# Reading an antibody interface on a bacterial response regulator

An exposed phenylalanine marks this binding site, on a helix it shares with several charged side chains. The target is the CheY-like receiver domain of a bacterial response regulator that also has AAA-type ATPase and DNA-binding domains. The binder is an antibody Fv.

Target sequence: MSNPDRLLIVDDNEDILSTFYEFFNSLGYEVKTAADGFDALKILREKPDYFDCLITDLVMPNISGVGLISIVKNEFHNIKTIAMTGYGGHPGALASEARADIVIFKPVDLFKIERKVAELIGRKEN

Starting Fv: VH: QVQLVQSGAEVKKPGASVKVSCKASGYNFLNNNINWVRQATGQGLEWMGWMDPEDGVAGYAQKFQGRVTMTRNTSISTAYMELSSLRSEDTAVYYCARLGFVFSSESEDDAYVWGQGTTVTVSS VL: QSVLTQPPSVSAAPGQKVTISCSGSSSKVRLFLVYWYQQLPGTAPKLLIYSNNLRLSGIPDRFSGSKSGTSATLGITGLQTGDEADYYCGTWDTRRSNSFVFGGGTKLTVL

The two are predicted to dock like this:
Amino acid sequence: MSNPDRLLIVDDNEDILSTFYEFFNSLGYEVKTAADGFDALKILREKPDYFDCLITDLVMPNISGVGLISIVKNEFHNIKTIAMTGYGGHPGALASEARADIVIFKPVDLFKIERKVAELIGRKEN
Amino acid sequence: QVQLVQSGAEVKKPGASVKVSCKASGYNFLNNNINWVRQATGQGLEWMGWMDPEDGVAGYAQKFQGRVTMTRNTSISTAYMELSSLRSEDTAVYYCARLGFVFSSESEDDAYVWGQGTTVTVSS
Amino acid sequence: QSVLTQPPSVSAAPGQKVTISCSGSSSKVRLFLVYWYQQLPGTAPKLLIYSNNLRLSGIPDRFSGSKSGTSATLGITGLQTGDEADYYCGTWDTRRSNSFVFGGGTKLTVL
């Protein structure tokens, strides 16, 4: 038996945060959520070694997801990063600027996201 | 504009196999799982399994383990479900579908699309 | 056996309200991310409600979803004859990763 893997999920859409929280929590992850990059950074700096993975939308007010990932890569080396971005508009430009370990294009299955998280952080079964 | 278009109706004899195709369009085929669901006449929906087009990994419902294979051809954005050792009880409409999506910039209606269904009749 | 139990049928007059329940088969089964589908005769199922209580765009607000522990409910107010259909709940099975399960379905008759 291993300790639960710990996720920080950042998105300015409350329905998305609620859906991700319920989904990952039901699969045994410990989940914290943040509505923007500023709140996410506050959480990270209060417990710098606590999280295994950050999942963030790229387009957010205040600190963008690209900016958030850059800070995480520079200050929190042990945290794996997953960027989520929309299909339309300029996804290629934002994706190429993001230094995330994985970039996921919306729309995407919740199970597919979880499989990528588990692979990225080396989640053990039983 | 997201669509899943399935192959036509099939009539099979007991003991044969059937392979149903599901061609995806209007989105990145590799980005979403394809699920297969069947429904016998007058019966409820029965989930059969999922397949990830990116790497071809699939997970099957226990009832179908050993009889079902779900695959894809990424160059033509097409998923397949093959059911072997057919029995009369396998007579049903077979659907491919996208289930369990995250919110997206696409219309939500398009995010949760089902194929039109493929009728498979197993005559004894 | 089925993880999810629904009543086989419900009926009410136009303008009335109905609820359709979806229950785990035992008190240990917790529902999460419940989905509700409408299936009109001769058509593929159509998603109405996802993630317990979120309506898809274009679904009238007289359709609502809720969840409590081991059960979920689809509510339909202001019933119309066009609501006559089969309704299915669906959820993920936490005991079998990546598994989805449907309820047995409920036939709604509008009298």
């Amino acid at each position: 038996m291993s300790n639960p893997d710990r996720l920080l999920i950042v998105d300015d859409n409350e329905d998305i945060l609620s859906t991700f929280y319920e989904f990952f929590n039901s699969l045994g992850y410990e989940v914290k959520t943040a509505a923007d990059g500023f709140d996410a950074l506050k959480i990270l700096r209060e417990k710098p070694d606590y999280f295994d993975c950050l999942i963030t939308d790229l387009v957010m007010p205040n600190i963008s997801g690209v900016g958030l990932i850059s800070i995480v890569k520079n200050e929190f080396h042990n945290i794996k990063t997953i960027a989520m971005t929309g299909y339309g508009g300029h996804p290629g430009a934002l994706a190429s600027e993001a230094r995330a370990d994985i970039v996921i294009f919306k729309p995407v299955d919740l199970f597919k996201i979880e499989r990528k998280v588990a692979e990225l952080i080396g989640r053990k079964e039983n | 504009q997201v669509q899943l278009v399935q192959s036509g109706a099939e009539v099979k004899k007991p003991g044969a196999s059937v392979k149903v195709s599901c061609k995806a369009s209007g989105y990145n085929f590799l980005n979403n799982n394809i699920n297969w669901v069947r429904q016998a006449t007058g019966q409820g929906l029965e989930w059969m399994g999922w397949m990830d087009p990116e790497d071809g990994v699939a997970g099957y419902a226990q009832k179908f383990q050993g009889r079902v294979t779900m695959t894809r051809n990424t160059s033509i954005s097409t998923a397949y479900m093959e059911l072997s050792s057919l029995r009369s009880e396998d007579t049903a409409v077979y659907y491919c579908a996208r289930l369990g999506f995250v919110f997206s910039s696409e219309s939500e209606d398009d995010a949760y699309v089902w194929g039109q269904g493929t009728t498979v009749t197993v005559s004894s | 056996q089925s993880v999810l139990t629904q009543p086989p049928s419900v009926s009410a007059a136009p303008g009335q309200k109905v609820t359709i329940s979806c229950s785990g088969s035992s008190s240990k089964v917790r529902l999460f991310l419940v989905y509700w589908y409408q299936q009109l005769p001769g058509t593929a199922p159509k998603l109405l409600i996802y993630s317990n209580n979120l309506r898809l765009s274009g679904i009238p607000d007289r359709f609502s979803g809720s969840k409590s522990g081991t059960s979920a409910t689809l509510g339909i107010t202001g019933l119309q004859t066009g609501d006559e259909a089969d309704y299915y709940c669906g959820t993920w099975d936490t005991r079998r990763s990546n598994s989805f399960v449907f309820g047995g379905g409920t036939k709604l008759t509008v009298l």

That phenylalanine is target F111. Antibody residues carry HC or LC for heavy or light chain, unprefixed residues belong to the target, and numbering is sequential along each chain. Each variant is compared with its parent, the best design so far. All structures and binding effects here are computed, not measured.

## The basic patch and the rim

HC D52 forms salt bridges with target K112 and R115 and lies against R115. What does HC D52Q do?

Prediction: The modelled interaction gets much weaker, and the parent stays. The variant cannot be placed reliably on the target. Glutamine is longer and neutral, so it probably cannot replace a carboxylate between two positive charges.

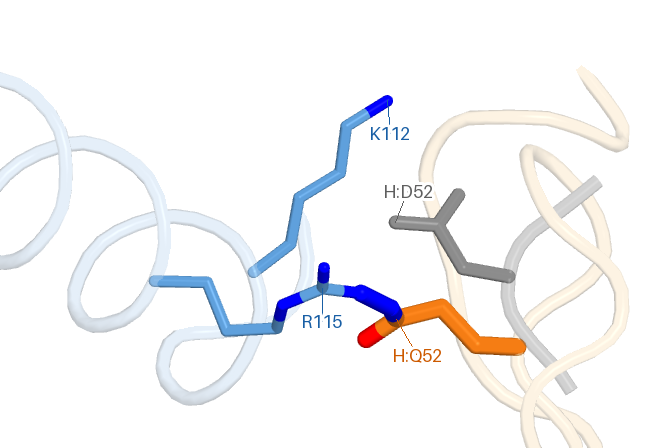
HC D52Q beside target K112 and R115, with the old side chain gray, the new one orange and target residues blue. Dashes in these pictures mark polar contacts in a single prediction; only those that persist from model to model count as bonds in the text.

LC L54 rests against target D15. How does the shorter side chain of LC L54V fare?

Prediction: Predicted binding is essentially unchanged, and leucine stays. Valine makes no consistent contact, which suggests that the contact with D15 contributes little.

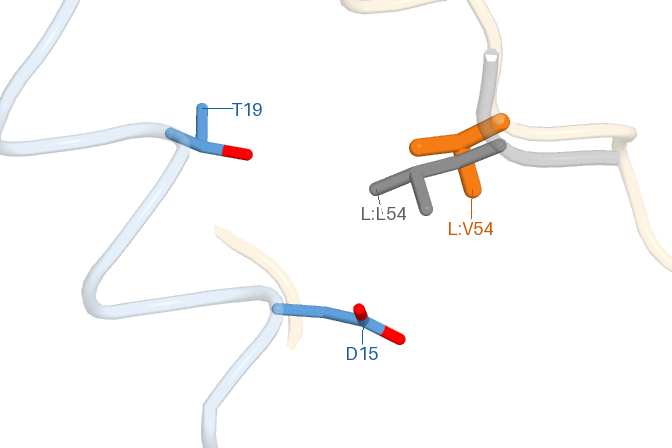
LC L54V with target D15 and T19.

HC F103, in CDR-H3, leans on target I16. What follows from HC F103T?

Prediction: Predicted affinity increases, and this variant becomes the parent. Threonine only grazes I16, K106 and P107, while HC V102 loses its packing against V108. These contacts do not explain the gain, though a smaller residue may be easier for the loop to accommodate.

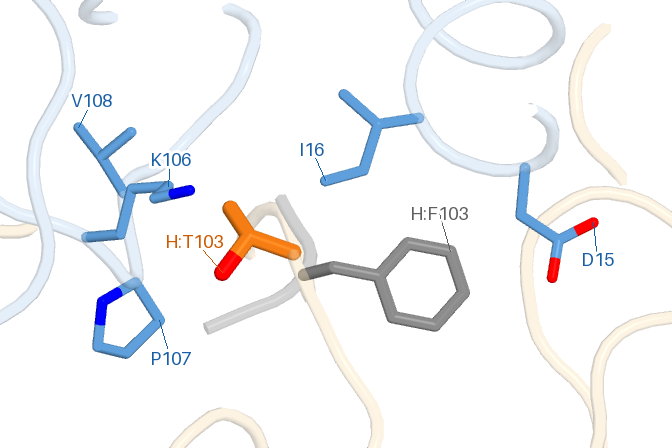
HC F103T among target I16, K106, P107 and V108.

LC T94, in CDR-L3, touches target L27. Does swapping its hydroxyl for a methyl group, LC T94V, matter?

Prediction: The variant comes out level in the prediction and is not kept. Valine just brushes S26 and L27, apparently too lightly for the added hydrophobicity to count.

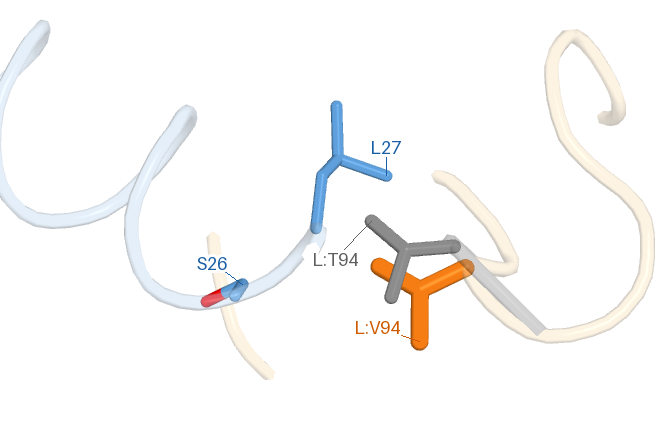
LC T94V near target S26 and L27.

In CDR-H2, HC D52 pairs with the charges of target K112 and R115. What happens with HC D52Y?

Prediction: Predicted binding is sharply reduced, so aspartate stays. No dependable binding arrangement emerges. As with glutamine, the missing charge is a likely cause, and the ring may add crowding.

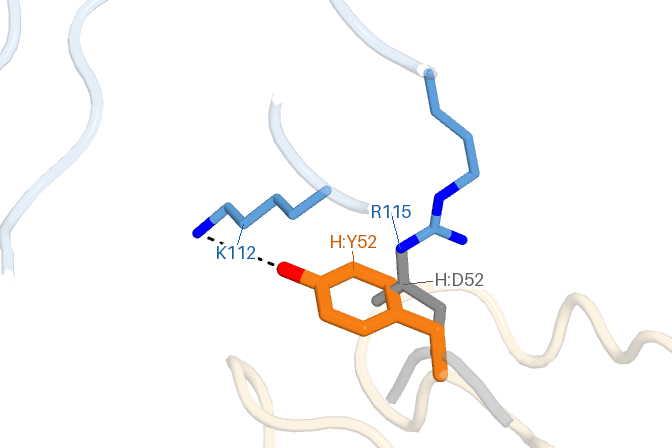
HC D52Y with target K112 and R115.

## The central loop and its flanks

HC N32 hydrogen-bonds to the backbone of target P107, while LC S51 touches and hydrogen-bonds to T19. What is the effect of HC N32M together with LC S51T?

Prediction: Predicted affinity holds about steady, and neither mutation is kept. Methionine lies against D109 and threonine against T19, but the original hydrogen bonds disappear, as does the bond from HC N31 to the P107 backbone. New packing may offset those losses, although the two mutations cannot be judged separately.

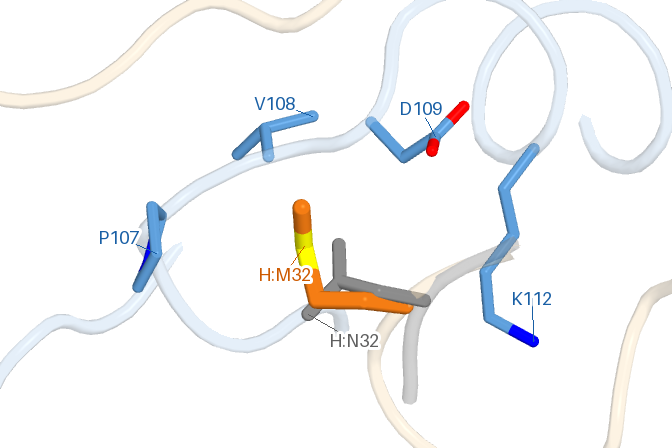
HC N32M beside target P107, V108, D109 and K112.

HC G100 has no consistent target contact in the current parent. What does adding a side chain through HC G100L do?

Prediction: The mutation is predicted to improve binding and is carried forward. Leucine meets F111, and its backbone hydrogen-bonds to that of L110, as glycine's did in the starting design. HC N33 gains a hydrogen bond to D109, and LC W92 reaches F23. Meanwhile, HC N31 loses its bonds to the F105 and P107 backbones, and LC T94 leaves L27. Covering the exposed F111 ring with a nonpolar side chain plausibly drives the gain.

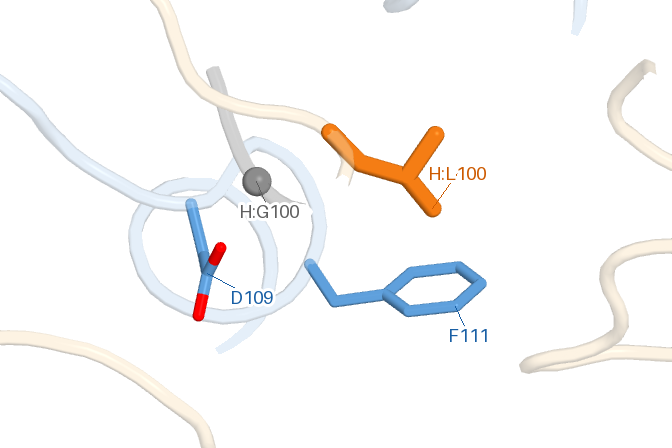
HC G100L next to target D109 and F111.

HC E106 skims target G86 and Y87, and LC L54 sits against D15. How does HC E106I combined with LC L54R compare?

Prediction: The modelled interaction is about as strong as before, so the parent stays. Arginine forms a salt bridge with D15, while isoleucine finds no lasting partner. HC N28 gains contact with Y87 and LC F32 with E22, but LC S51 loses its packing on T19. A salt bridge at the rim may earn little because water competes for both charges.

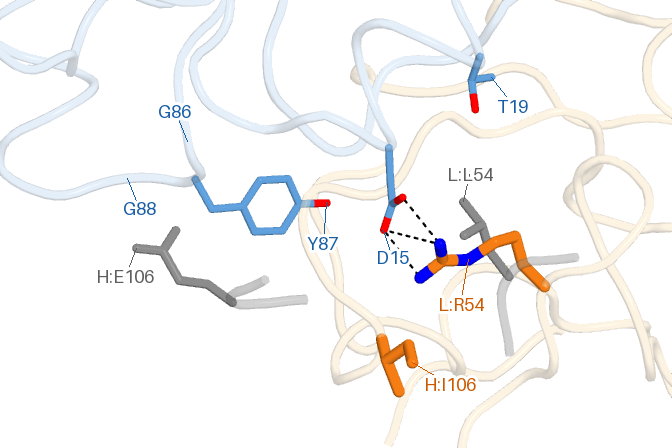
LC L54R and HC E106I with target D15, T19, G86 and Y87.

## The hydrophobic centre

HC F101 lies along target P107, V108 and D109, and LC W92 contacts F23 and L110. What comes of HC F101I plus LC W92I?

Prediction: The pair comes out ahead in the prediction, and both mutations join the parent. HC I101 keeps P107 and D109, LC I92 touches F23 and F111, and HC L100 now also rests on L110. Smaller side chains may let this nonpolar cluster fit together better, but this variant alone cannot show which mutation matters.

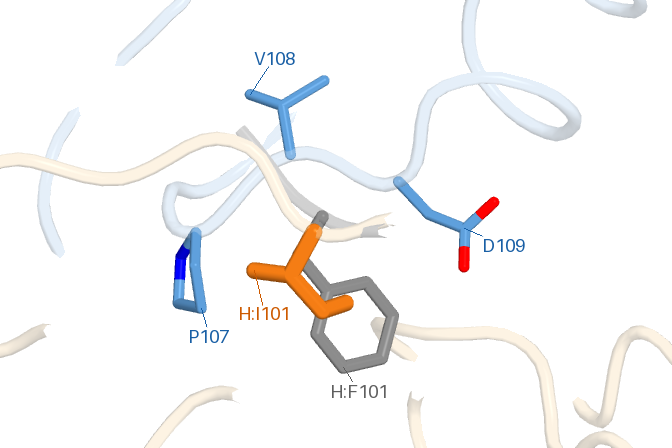
HC F101I along target P107, V108 and D109.

HC I101 touches target P107 and D109, while LC N98 contacts F111 and hydrogen-bonds to E114. What if the reversal HC I101F is paired with LC N98L?

Prediction: Predicted binding is about unchanged, and neither mutation is adopted. Phenylalanine keeps the same partners, and HC A111 reaches P107. Leucine touches F23, L27, F111 and E114 but gives up the hydrogen bond, possibly an even trade.

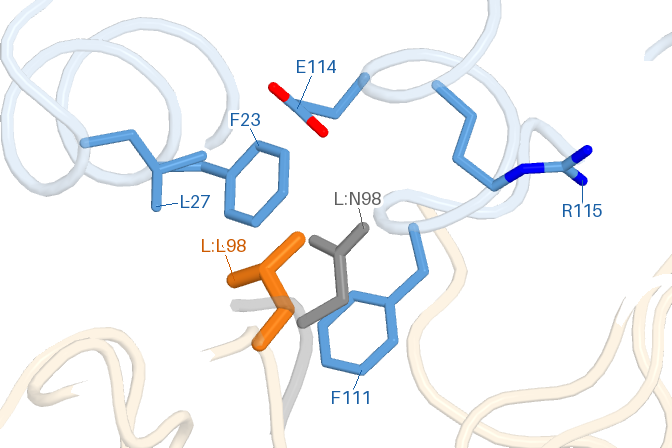
LC N98L among target F23, L27, F111 and E114.

With HC I101 still against target P107 and D109, what does HC I101F do alone?

Prediction: Predicted affinity hardly moves, and isoleucine stays. The ring adds contact with V108, while HC V102 reaches T19 and HC A111 reaches P107. Since either residue serves here, the earlier paired gain probably came mainly from LC W92I.

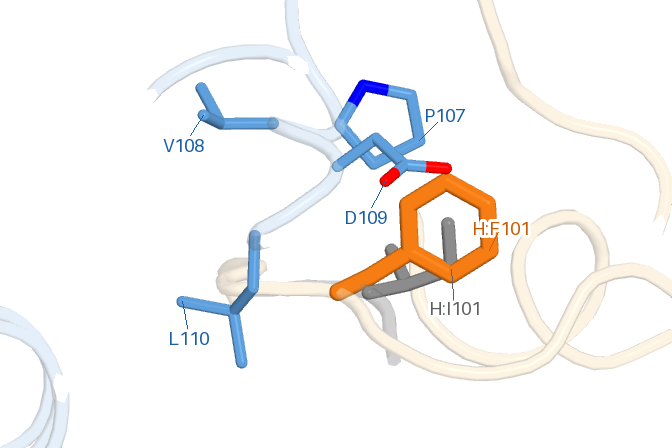
HC I101F beside target P107, V108, D109 and L110.

And how does LC N98L fare alone, replacing the asparagine that touches target F111 and bonds to E114?

Prediction: It roughly ties with the parent in the prediction and is set aside. Leucine keeps F111 but loses the E114 bond, and HC A111 again meets P107. That hydrogen bond appears dispensable, and the broader leucine packing of the double variant does not recur.

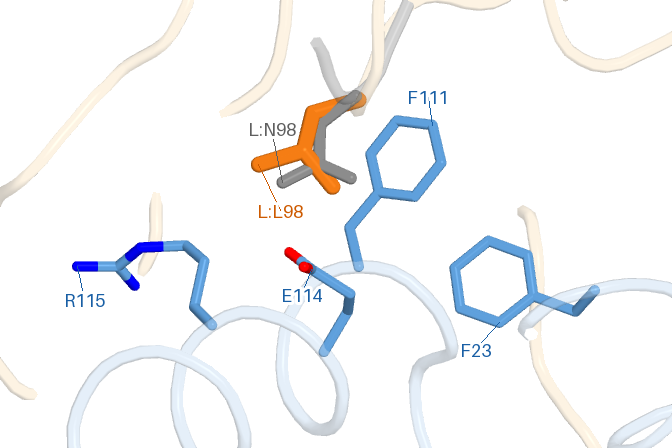
LC N98L with target F23, F111, E114 and R115.

## Either side of F111

HC D52 now lies against target K112 and forms salt bridges with K112 and R115. What is expected of HC D52W?

Prediction: Predicted affinity decreases steeply, and the parent stays. The model finds no trustworthy placement for the variant. Tryptophan is bulky, but the smaller glutamine also fell far behind, so lost charge is the likelier common cause.

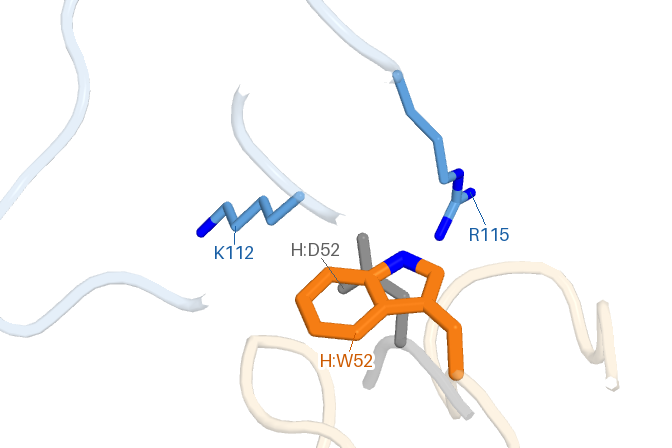
HC D52W near target K112 and R115.

LC I92 contacts target F23 and F111. Does moving its branch point, through LC I92L, make a difference?

Prediction: The modelled interaction is much the same, and isoleucine is retained. Leucine touches the same rings, suggesting that size and nonpolar character matter more here than exact shape.

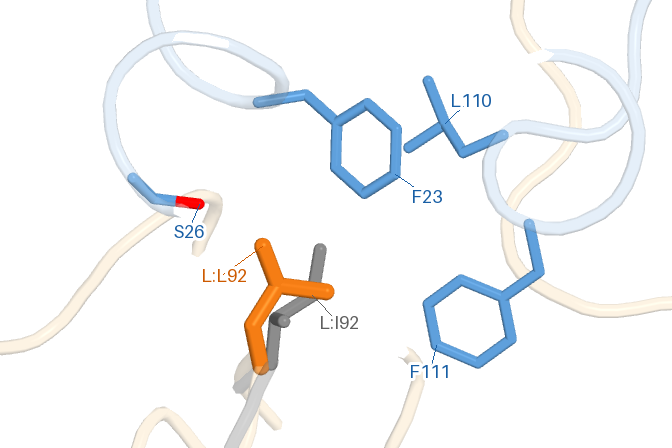
LC I92L among target F23, S26, L110 and F111.

HC D52 still rests on target K112 and pairs with both K112 and R115. How does HC D52R fare?

Prediction: The mutation is predicted to impair binding severely and is not kept. Its contacts cannot be read with confidence. Arginine removes the negative charge and probably adds repulsion from the basic patch.

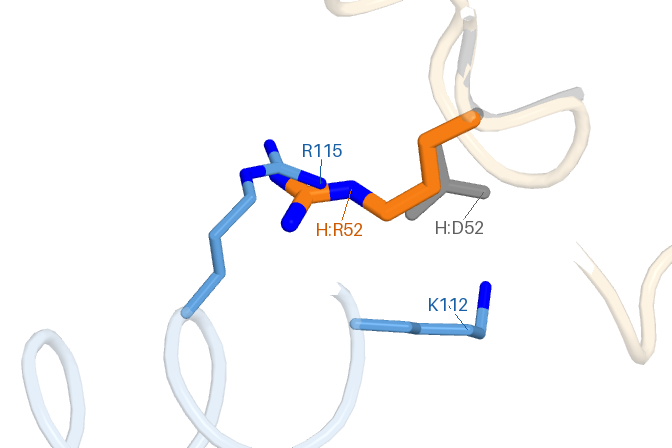
HC D52R laid onto the parent's pose, with target K112 and R115.

## The whole interface

The best design overall carries HC G100L, HC F101I, HC F103T and LC W92I. It comes out far ahead of the start in the prediction, with a confidently modelled interface.

Final Fv: VH: QVQLVQSGAEVKKPGASVKVSCKASGYNFLNNNINWVRQATGQGLEWMGWMDPEDGVAGYAQKFQGRVTMTRNTSISTAYMELSSLRSEDTAVYYCARLLIVTSSESEDDAYVWGQGTTVTVSS VL: QSVLTQPPSVSAAPGQKVTISCSGSSSKVRLFLVYWYQQLPGTAPKLLIYSNNLRLSGIPDRFSGSKSGTSATLGITGLQTGDEADYYCGTIDTRRSNSFVFGGGTKLTVL

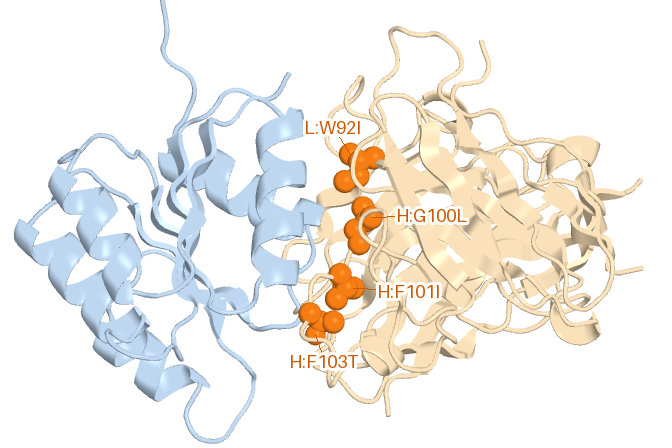
The final complex, with the target pale blue, the binder pale orange and side chains that differ from the start as orange spheres.

The predictions favor an acidic CDR-H2 facing target K112, R115 and K116. HC D52 is the clearest requirement, since neutral, aromatic and basic replacements all fall far behind. HC E54 and HC D55 also form salt bridges there, though neither is varied.

Around target F23, L110 and F111, the predictions favor medium-sized aliphatic side chains: leucine at HC 100, and isoleucine or leucine at LC 92. Backbone hydrogen bonds from HC L100 to L110 and from HC V102 to V108 accompany this packing. HC 101 accepts isoleucine or phenylalanine, and HC 103 does better with threonine than with phenylalanine.

The mutations tried at LC 54, LC 94 and LC 98 leave predicted binding about where it is, so extra contacts alone are a poor guide. By these predictions, a binder should avoid glycine at HC 100, a large ring at HC 103 and probably at LC 92, and above all the loss of the aspartate at HC 52.